Nanobody variants against the Methanofollis UPF0235 protein CUJ86_05540

The starting design was a nanobody of 119 residues, modelled with its three CDR loops set against helices and adjoining loops of the UPF0235 protein CUJ86_05540 from Methanofollis.

Target sequence: MTVFTDAISGSDDHAVIALDVSAGAKKERFPAGYNEWRKAIVCHVSAPAVGGKANRAIIACVADALGVRTSAVSILSGATSTQKRVEVRGISRDSVAQILKNLLS

Starting nanobody: EVQLVESGGGLVKPGGSLRLSCAASGFKIIFAIMAWFRQAPGKEREFVSKIAFLGPTEYADSVKGRFTISRDNAKNSLYLQMNSLRAEDTAVYYCARRKYSEGGLDYIWGQGTLVTVSS

Computed backbone of the complex, before any changes:
Amino acid sequence: MTVFTDAISGSDDHAVIALDVSAGAKKERFPAGYNEWRKAIVCHVSAPAVGGKANRAIIACVADALGVRTSAVSILSGATSTQKRVEVRGISRDSVAQILKNLLS
Amino acid sequence: EVQLVESGGGLVKPGGSLRLSCAASGFKIIFAIMAWFRQAPGKEREFVSKIAFLGPTEYADSVKGRFTISRDNAKNSLYLQMNSLRAEDTAVYYCARRKYSEGGLDYIWGQGTLVTVSS
Repeated sequence: MTVFTDAISGSDDHAVIALDVSAGAKKERFPAGYNEWRKAIVCHVSAPAVGGKANRAIIACVADALGVRTSAVSILSGATSTQKRVEVRGISRDSVAQILKNLLS
Repeated sequence: EVQLVESGGGLVKPGGSLRLSCAASGFKIIFAIMAWFRQAPGKEREFVSKIAFLGPTEYADSVKGRFTISRDNAKNSLYLQMNSLRAEDTAVYYCARRKYSEGGLDYIWGQGTLVTVSS
């Protein structure tokens, strides 16, 4: 039920979210599901998963879903991979988990 | 268990003001993206405004400058201050909480409160 929180780490002042990026989507979405096998939250983008366009779209979608400014979101690792980690600054790990829980419940 | 209960609707003259309230239970409103929608007779439900975790707000073009969304986290309540009301604002107003479902973006809805703007 709350298995998706395995994708979220961080501290009192930031969160890190593991993403499984699905490219070629008709509409961009986050969150778009949870991959239990990879312990990552699914994110849909229309652009190829590698490259600047996808990373910018991911930042925008994550910021919108969490209700934070895009300047608070950055790609921490996996910029050239479908498995990415994003950092969200200025918000605690637990707050991010609760926001995503409300979105998923 | 999640419930949204709107109140504050009524009859108001053009140019008047009205404040809608939405009491939330079953979750903490601060951790949700909350929205107001409205549905006029014979029309589809349309977006009015939303407010996010850190307070970014968004408004439909038709209400910008006249309506203000806000919340009171201690009372777990969402508000819509409606000023300079027009006949075209007549609708049932719904409080909504954003959620994800299998089909994508979805909402949990209140039962609605009727606003009538008429002479």

Nothing here was measured: the structures were predicted, and each effect was computed by comparing their interfaces. Numbering runs sequentially along each chain and follows no antibody scheme.

In CDR1, the binder's F31 lay against the target helix bearing S95, Q98 and I99. In CDR2, K50 formed a salt bridge with target D64, while A52, F53 and L54 covered a largely nonpolar patch including target G67, V68, I91 and I99. In CDR3, R97 reached the target's C-terminal end, R98 paired with target D64, and Y100 rested on target P31 and A32.

1. The first mutant carried G55A, at a CDR2 glycine that had no steady contact with the target. It was predicted to bind far more tightly than the start and became the running best. The alanine packed against target G67 and V68, the backbones of binder A55 and F53 gained hydrogen bonds to the G67 backbone, and binder P56 met target R69. The methyl group probably added packing while steadying a flexible turn.

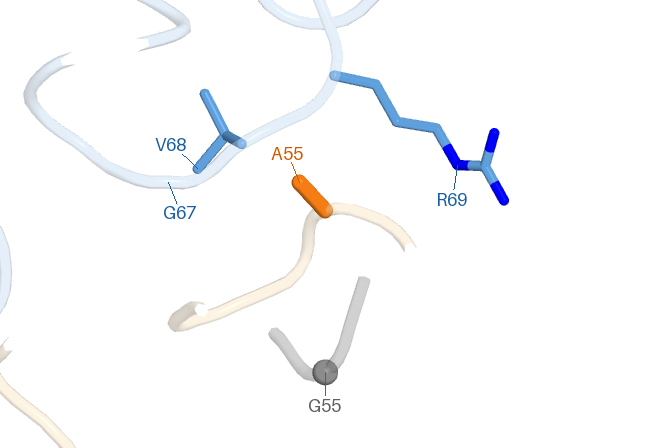
G55A beside target G67, V68 and R69, with the old binder laid onto the new pose (old side chain gray, new one orange, target residues blue). Here and below, any dashes link polar atoms that lie close in one sampled model; some don't hold up in repeat predictions, and the text doesn't count them.

2. Next came F31L with Y100M. F31 lay on target S95, Q98 and I99, while Y100 by now touched target R29, P31 and L103. The calculation favored the pair, and both mutations were carried forward. The new residues kept that packing and their backbone hydrogen bonds, to target N102 and L103 respectively, and binder E102 gained a backbone hydrogen bond to target R29. Neither site seemed to need an aromatic ring, although the gain could not be assigned to either mutation.

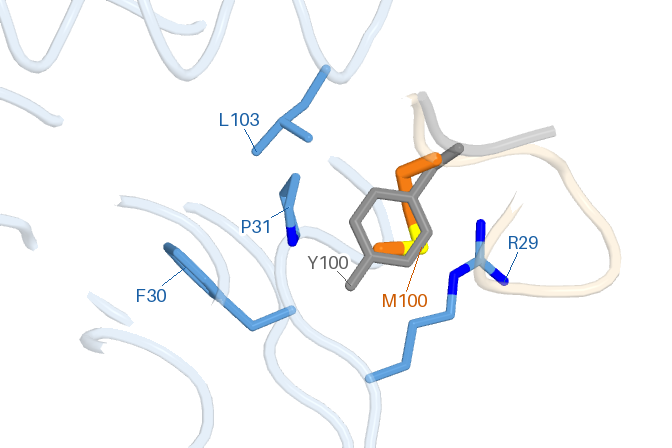
Y100M with target R29, F30, P31 and L103.

3. A55Y put a large ring in place of the methyl group that sat against target G67 and V68. This mutant was predicted to bind far more weakly than the running best. Tyrosine kept the backbone bond to G67 but packed against target R69 instead, and binder I33 and F53 lost their contacts with G67. The ring was probably too bulky for the loop to sit closely.

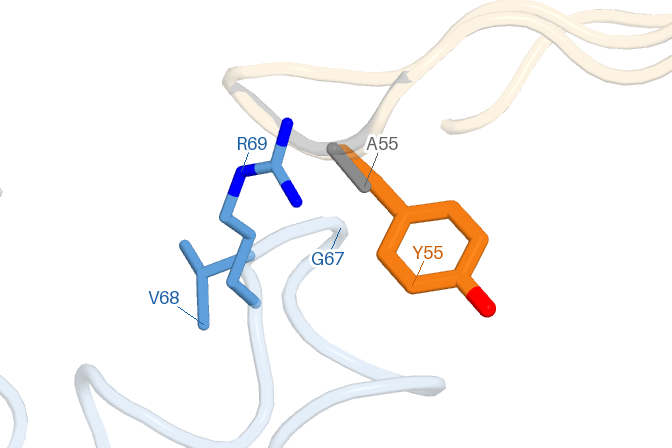
A55Y with target G67, V68 and R69.

4. F53N was combined with R97S. F53 packed against target I91 and I99, and R97 hydrogen-bonded to the backbone of target N102 and S105. The pair was strongly disfavored by the calculation, and the nanobody could no longer be placed with confidence. Losing a hydrophobic ring, losing a long hydrogen-bond donor, or both could have been responsible.

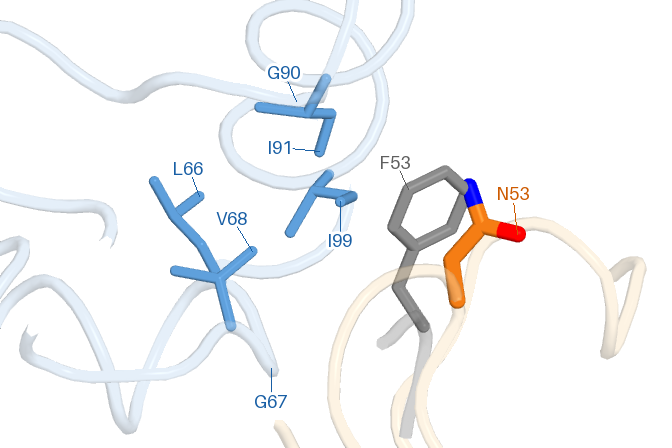
F53N among target L66, G67, V68, I91 and I99.

5. Another double mutant joined K28V, at a CDR1 lysine that only grazed target N102, with R97N, at the arginine bonded to target N102 and S105. Predicted binding was much weaker, and no reliable pose emerged. Asparagine may have been too short to reach the arginine's partners, but the two mutations were not separated.

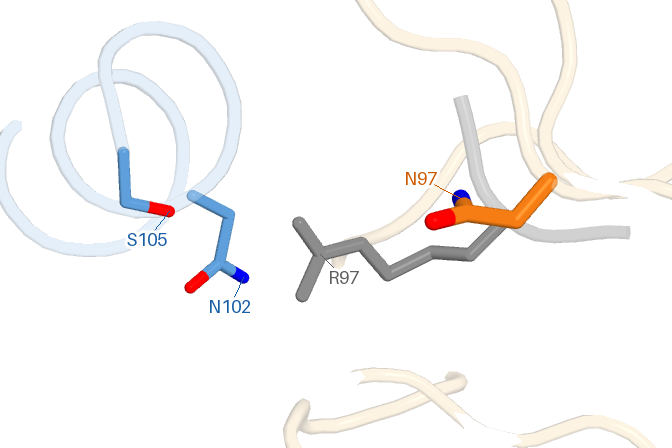
R97N with target N102 and S105.

6. K99L changed a CDR3 lysine that made only glancing contact with target N102, L103 and S105. The calculation strongly disfavored it and gave no trustworthy placement. Such light contacts did not explain the result; perhaps the lysine mattered for the shape or charge of the loop.

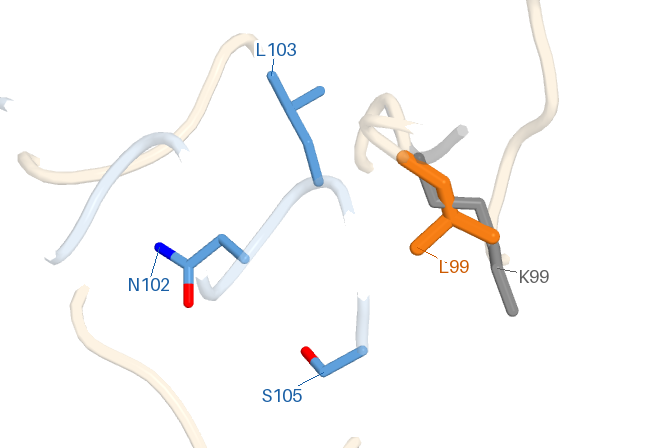
K99L laid onto the earlier design's pose, near target N102, L103 and S105.

7. E102W replaced a CDR3 glutamate whose backbone hydrogen-bonded to target R29. The mutant was predicted to bind more weakly and was set aside. Tryptophan kept the same bond and added no packing, so the contacts left the loss unexplained.

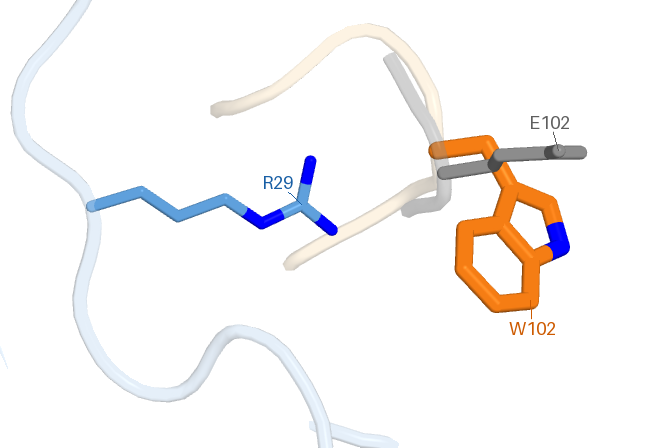
E102W beside target R29.

8. L31Y returned an aromatic ring to the position lying on target S95, Q98 and I99. Predicted binding was about the same, and the running best kept its leucine. Tyrosine made the same contacts, including the backbone bond to target N102, while binder F53 picked up target S95. This helix face appeared to accept either a branched aliphatic side chain or a ring.

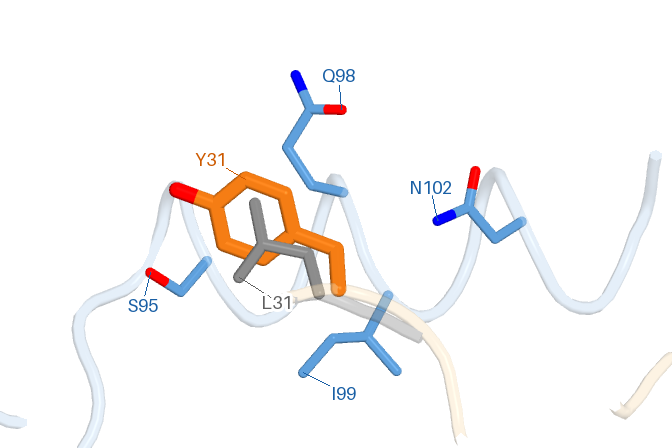
L31Y with target S95, Q98, I99 and N102.

9. L54D introduced a negative charge at a CDR2 leucine whose contact at this stage was a backbone hydrogen bond with target G67. The mutant was predicted to bind more tightly and became the running best. Aspartate preserved that bond and formed a salt bridge with target R69, although binder P56 lost its packing there. The charge pair likely outweighed that loss.

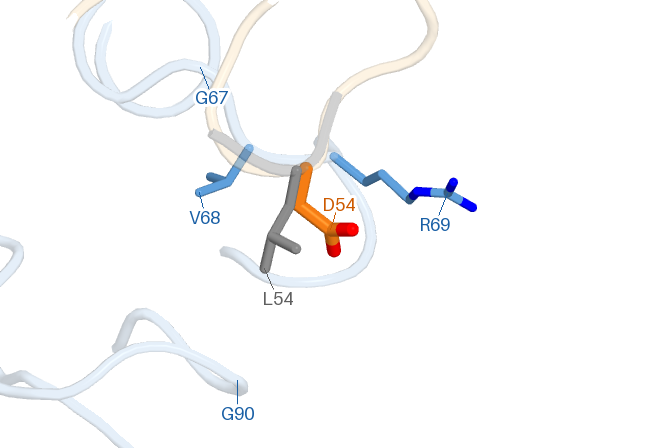
L54D with target G67, V68, R69 and G90.

10. R98E reversed the charge of the CDR3 arginine that paired with target D64 and leaned on target L103. It was heavily disfavored by the calculation, with no dependable model of the complex. Glutamate would have brought a negative charge toward D64, so repulsion in place of a salt bridge was a plausible cause.

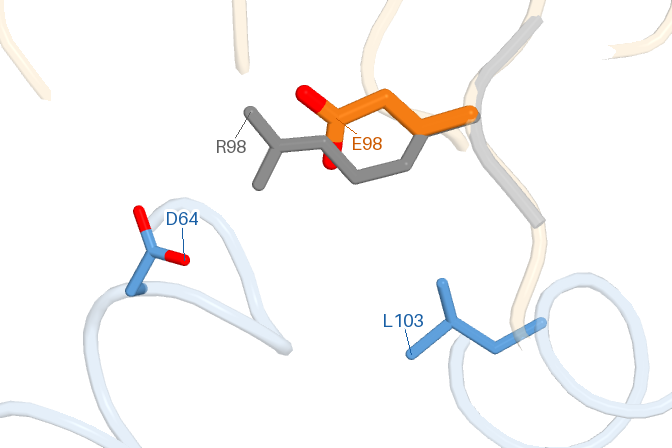
R98E laid onto the earlier design's pose, near target D64 and L103.

11. A55Y was tried again, now beside binder D54, with the alanine still nestled against target G67 and V68. The mutant was predicted to bind more weakly. Tyrosine retained the backbone bond and packing with G67 but gave up V68. In both backgrounds the ring lost V68, which suggested that this spot suited only a small side chain.

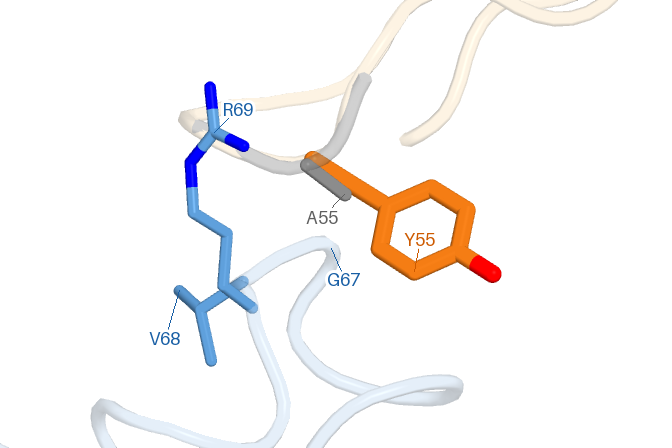
A55Y alongside target G67, V68 and R69.

12. S101D altered a CDR3 serine that reached target R29 through a backbone hydrogen bond. The calculation showed no clear preference, so serine stayed. Aspartate kept the bond, and binder M100 regained packing against target L103. No salt bridge formed with R29, perhaps because the side chain pointed elsewhere; an acid near an arginine need not pair with it.

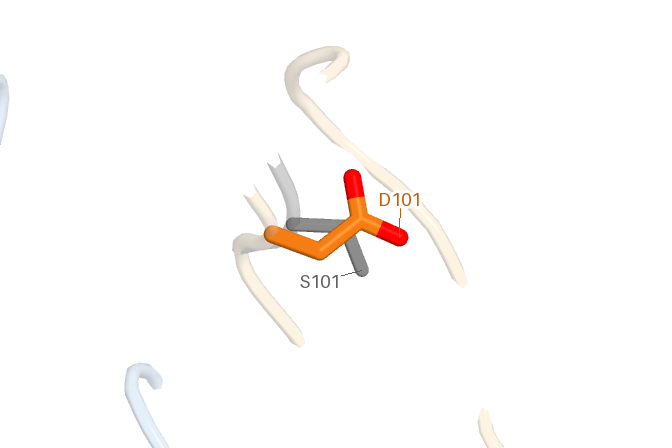
S101D, with no target residue close enough to be drawn.

13. A55G removed the methyl group that touched target G67 and V68. The result was far weaker predicted binding, and alanine was retained. Glycine held no steady contact, losing even the backbone bond to G67. This mirrored the first mutant and supported the idea that alanine both packed and kept the backbone in position.

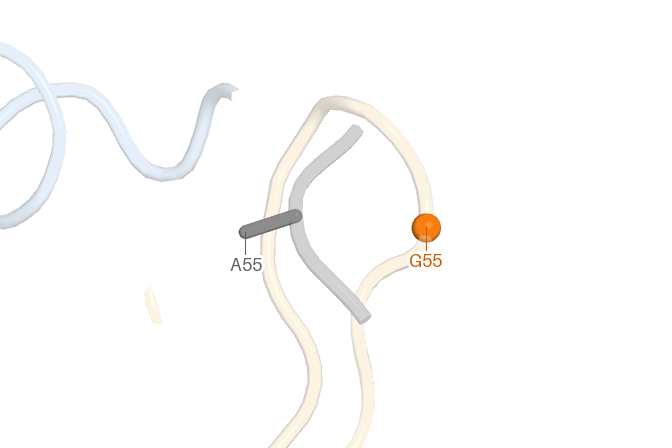
A55G, with the old binder laid onto the new pose and no target residue close enough to be drawn.

14. A55T came together with G104E, changing the alanine on target G67 and V68 and a CDR3 glycine that just brushed target R29. The calculation strongly disfavored this mutant. Threonine kept the packing but lost the backbone bond to G67. E104 formed salt bridges with target K27 and R29, the backbone bonding to R29 moved from binder S101 and E102 to G103, and binder M100 met target L103. Branched threonine may have distorted CDR2, or the CDR3 rearrangement may have been costly; either way, the new salt bridges did not compensate.

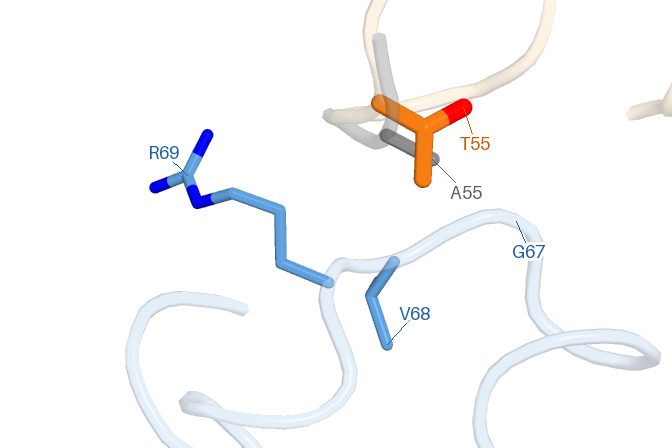
A55T with target G67, V68 and R69.

15. F53Q substituted a polar amide for the ring that lay against target I91. This mutant was predicted to bind much more weakly. Glutamine still touched I91 and kept the backbone bond to target G67, and binder D54 gained target V68, so the contacts alone did not account for the drop. An amide was probably a poor cover for this hydrophobic patch, since burying it costs hydrogen bonds to water.

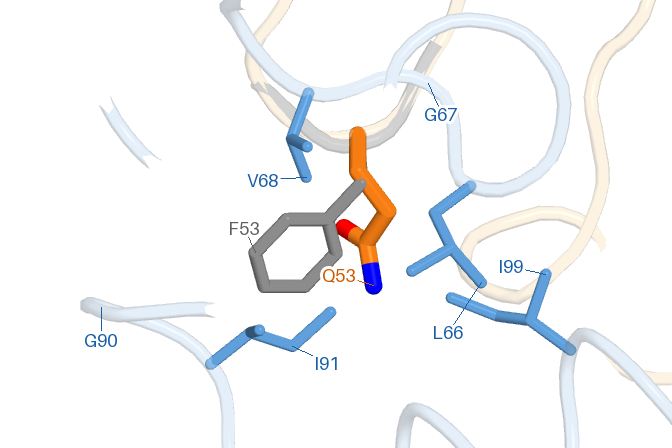
F53Q among target L66, G67, V68, I91 and I99.

16. L31N and I33L were made together in CDR1, where L31 lay on target S95, Q98 and I99, and I33 on target G67. The pair was strongly disfavored by the calculation, and the nanobody shifted. N31 kept only its backbone bond to target N102, and L33 hardly reached the target. Binder K50 lost its salt bridge to target D64, and binder A52 and F53 let go of G67, although new packing formed along CDR2. Lost hydrophobic contact at position 31 or altered branching at 33 could have caused the shift.

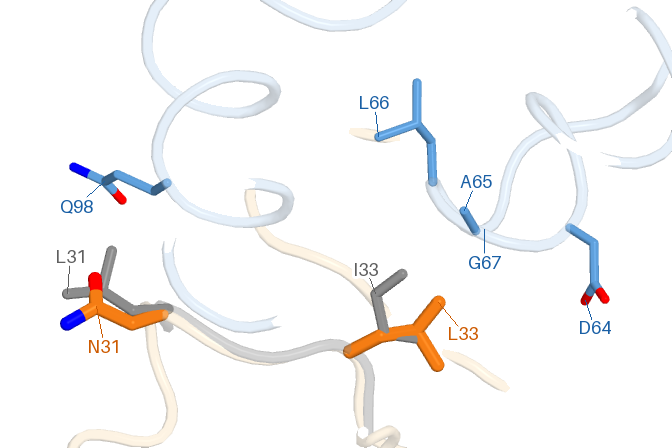
L31N and I33L near target D64, A65, L66, G67 and Q98, with the old binder laid onto the new pose.

17. A32G, at a binder alanine in faint contact with target N102, accompanied F53D, at the ring on target I91. Binding was predicted to be far weaker, and the pose became uncertain. A charge on a nonpolar patch was the likely problem, in line with the other polar replacements of F53, though glycine may also have loosened CDR1.

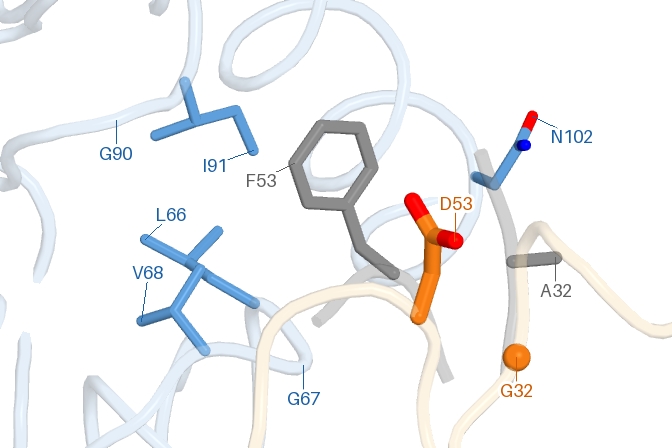
F53D and A32G with target L66, G67, V68, I91 and N102.

18. E102Y revisited the glutamate whose backbone bonded to target R29. The mutant was neither favored nor disfavored by the calculation, and glutamate remained. Tyrosine preserved the bond, so the negative charge appeared dispensable. The contacts did not show why tyrosine was tolerated when tryptophan, in an earlier background, was not.

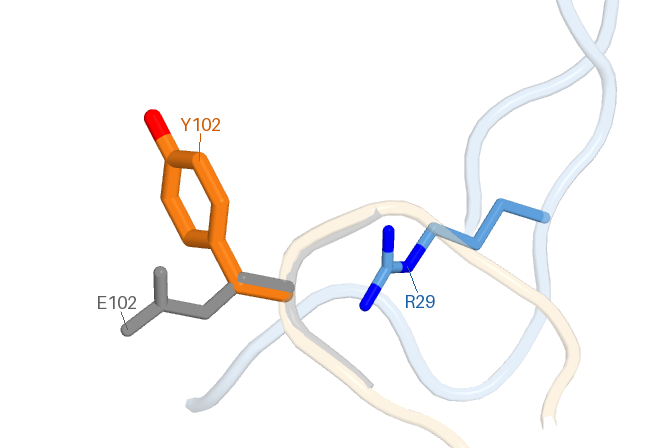
E102Y beside target R29.

19. R98Y and K99Y replaced neighboring positive charges in CDR3. R98 paired with target D64 and touched target L103, while K99 skimmed the target's C-terminal end. The mutant was predicted to bind far more weakly, and no convincing pose was found. Loss of the salt bridge probably contributed, but both positions had been sensitive to single mutations, so neither could be singled out.

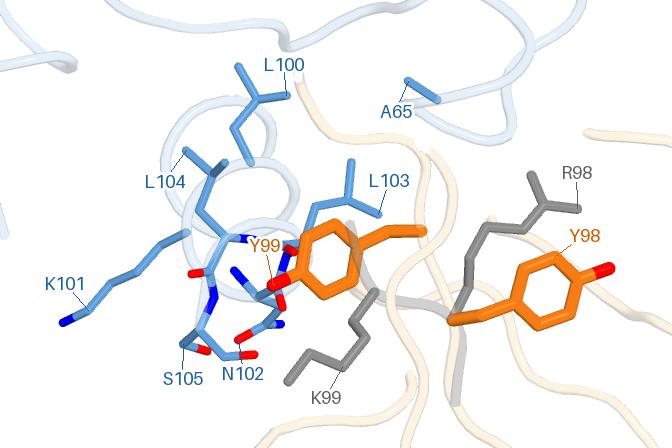
R98Y and K99Y laid onto the earlier design's pose, near target A65 and L100 through S105.

The best design overall was mutant 9, which carried F31L, L54D, G55A and Y100M. It was predicted to bind far more tightly than the start, and its interface was modelled with confidence.

Final nanobody: EVQLVESGGGLVKPGGSLRLSCAASGFKIILAIMAWFRQAPGKEREFVSKIAFDAPTEYADSVKGRFTISRDNAKNSLYLQMNSLRAEDTAVYYCARRKMSEGGLDYIWGQGTLVTVSS

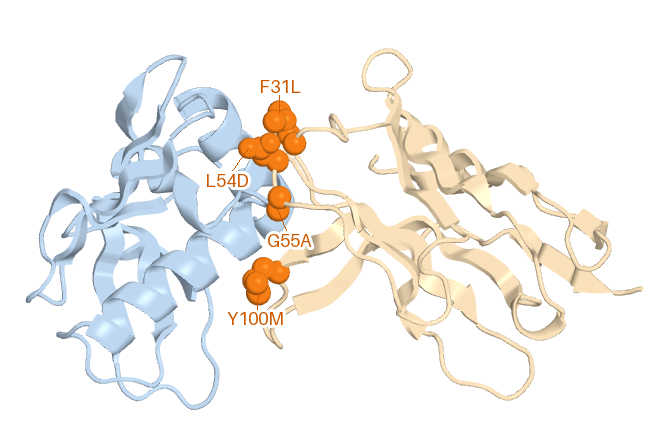
The whole final complex, with the target pale blue, the binder pale orange and the side chains that differ from the start as orange spheres.

Taken together, the predictions favored a binder whose CDR2 backbone, at positions 53 to 55, hydrogen-bonded to target G67, with binder I33 and A52 packed alongside. They favored a hydrophobic phenylalanine at 53 against target I91, an aspartate at 54 to pair with target R69, and a small alanine at 55 against target V68. On the neighboring target helix, binder position 31 accepted leucine or an aromatic ring.

The favored designs also kept binder K50 and R98 as positive partners for target D64, binder R97 as a long hydrogen-bond donor to the target's C-terminal backbone, and binder K99 despite its sparse contacts. Methionine served at binder position 100, packing against target R29 and bonding through its backbone to target L103. Binder positions 101 and 102 worked through their backbones and allowed some variation. The predictions argued against polar side chains at binder position 53, glycine or bulk at 55, tryptophan at 102, and giving up the positive residues at 97 to 99.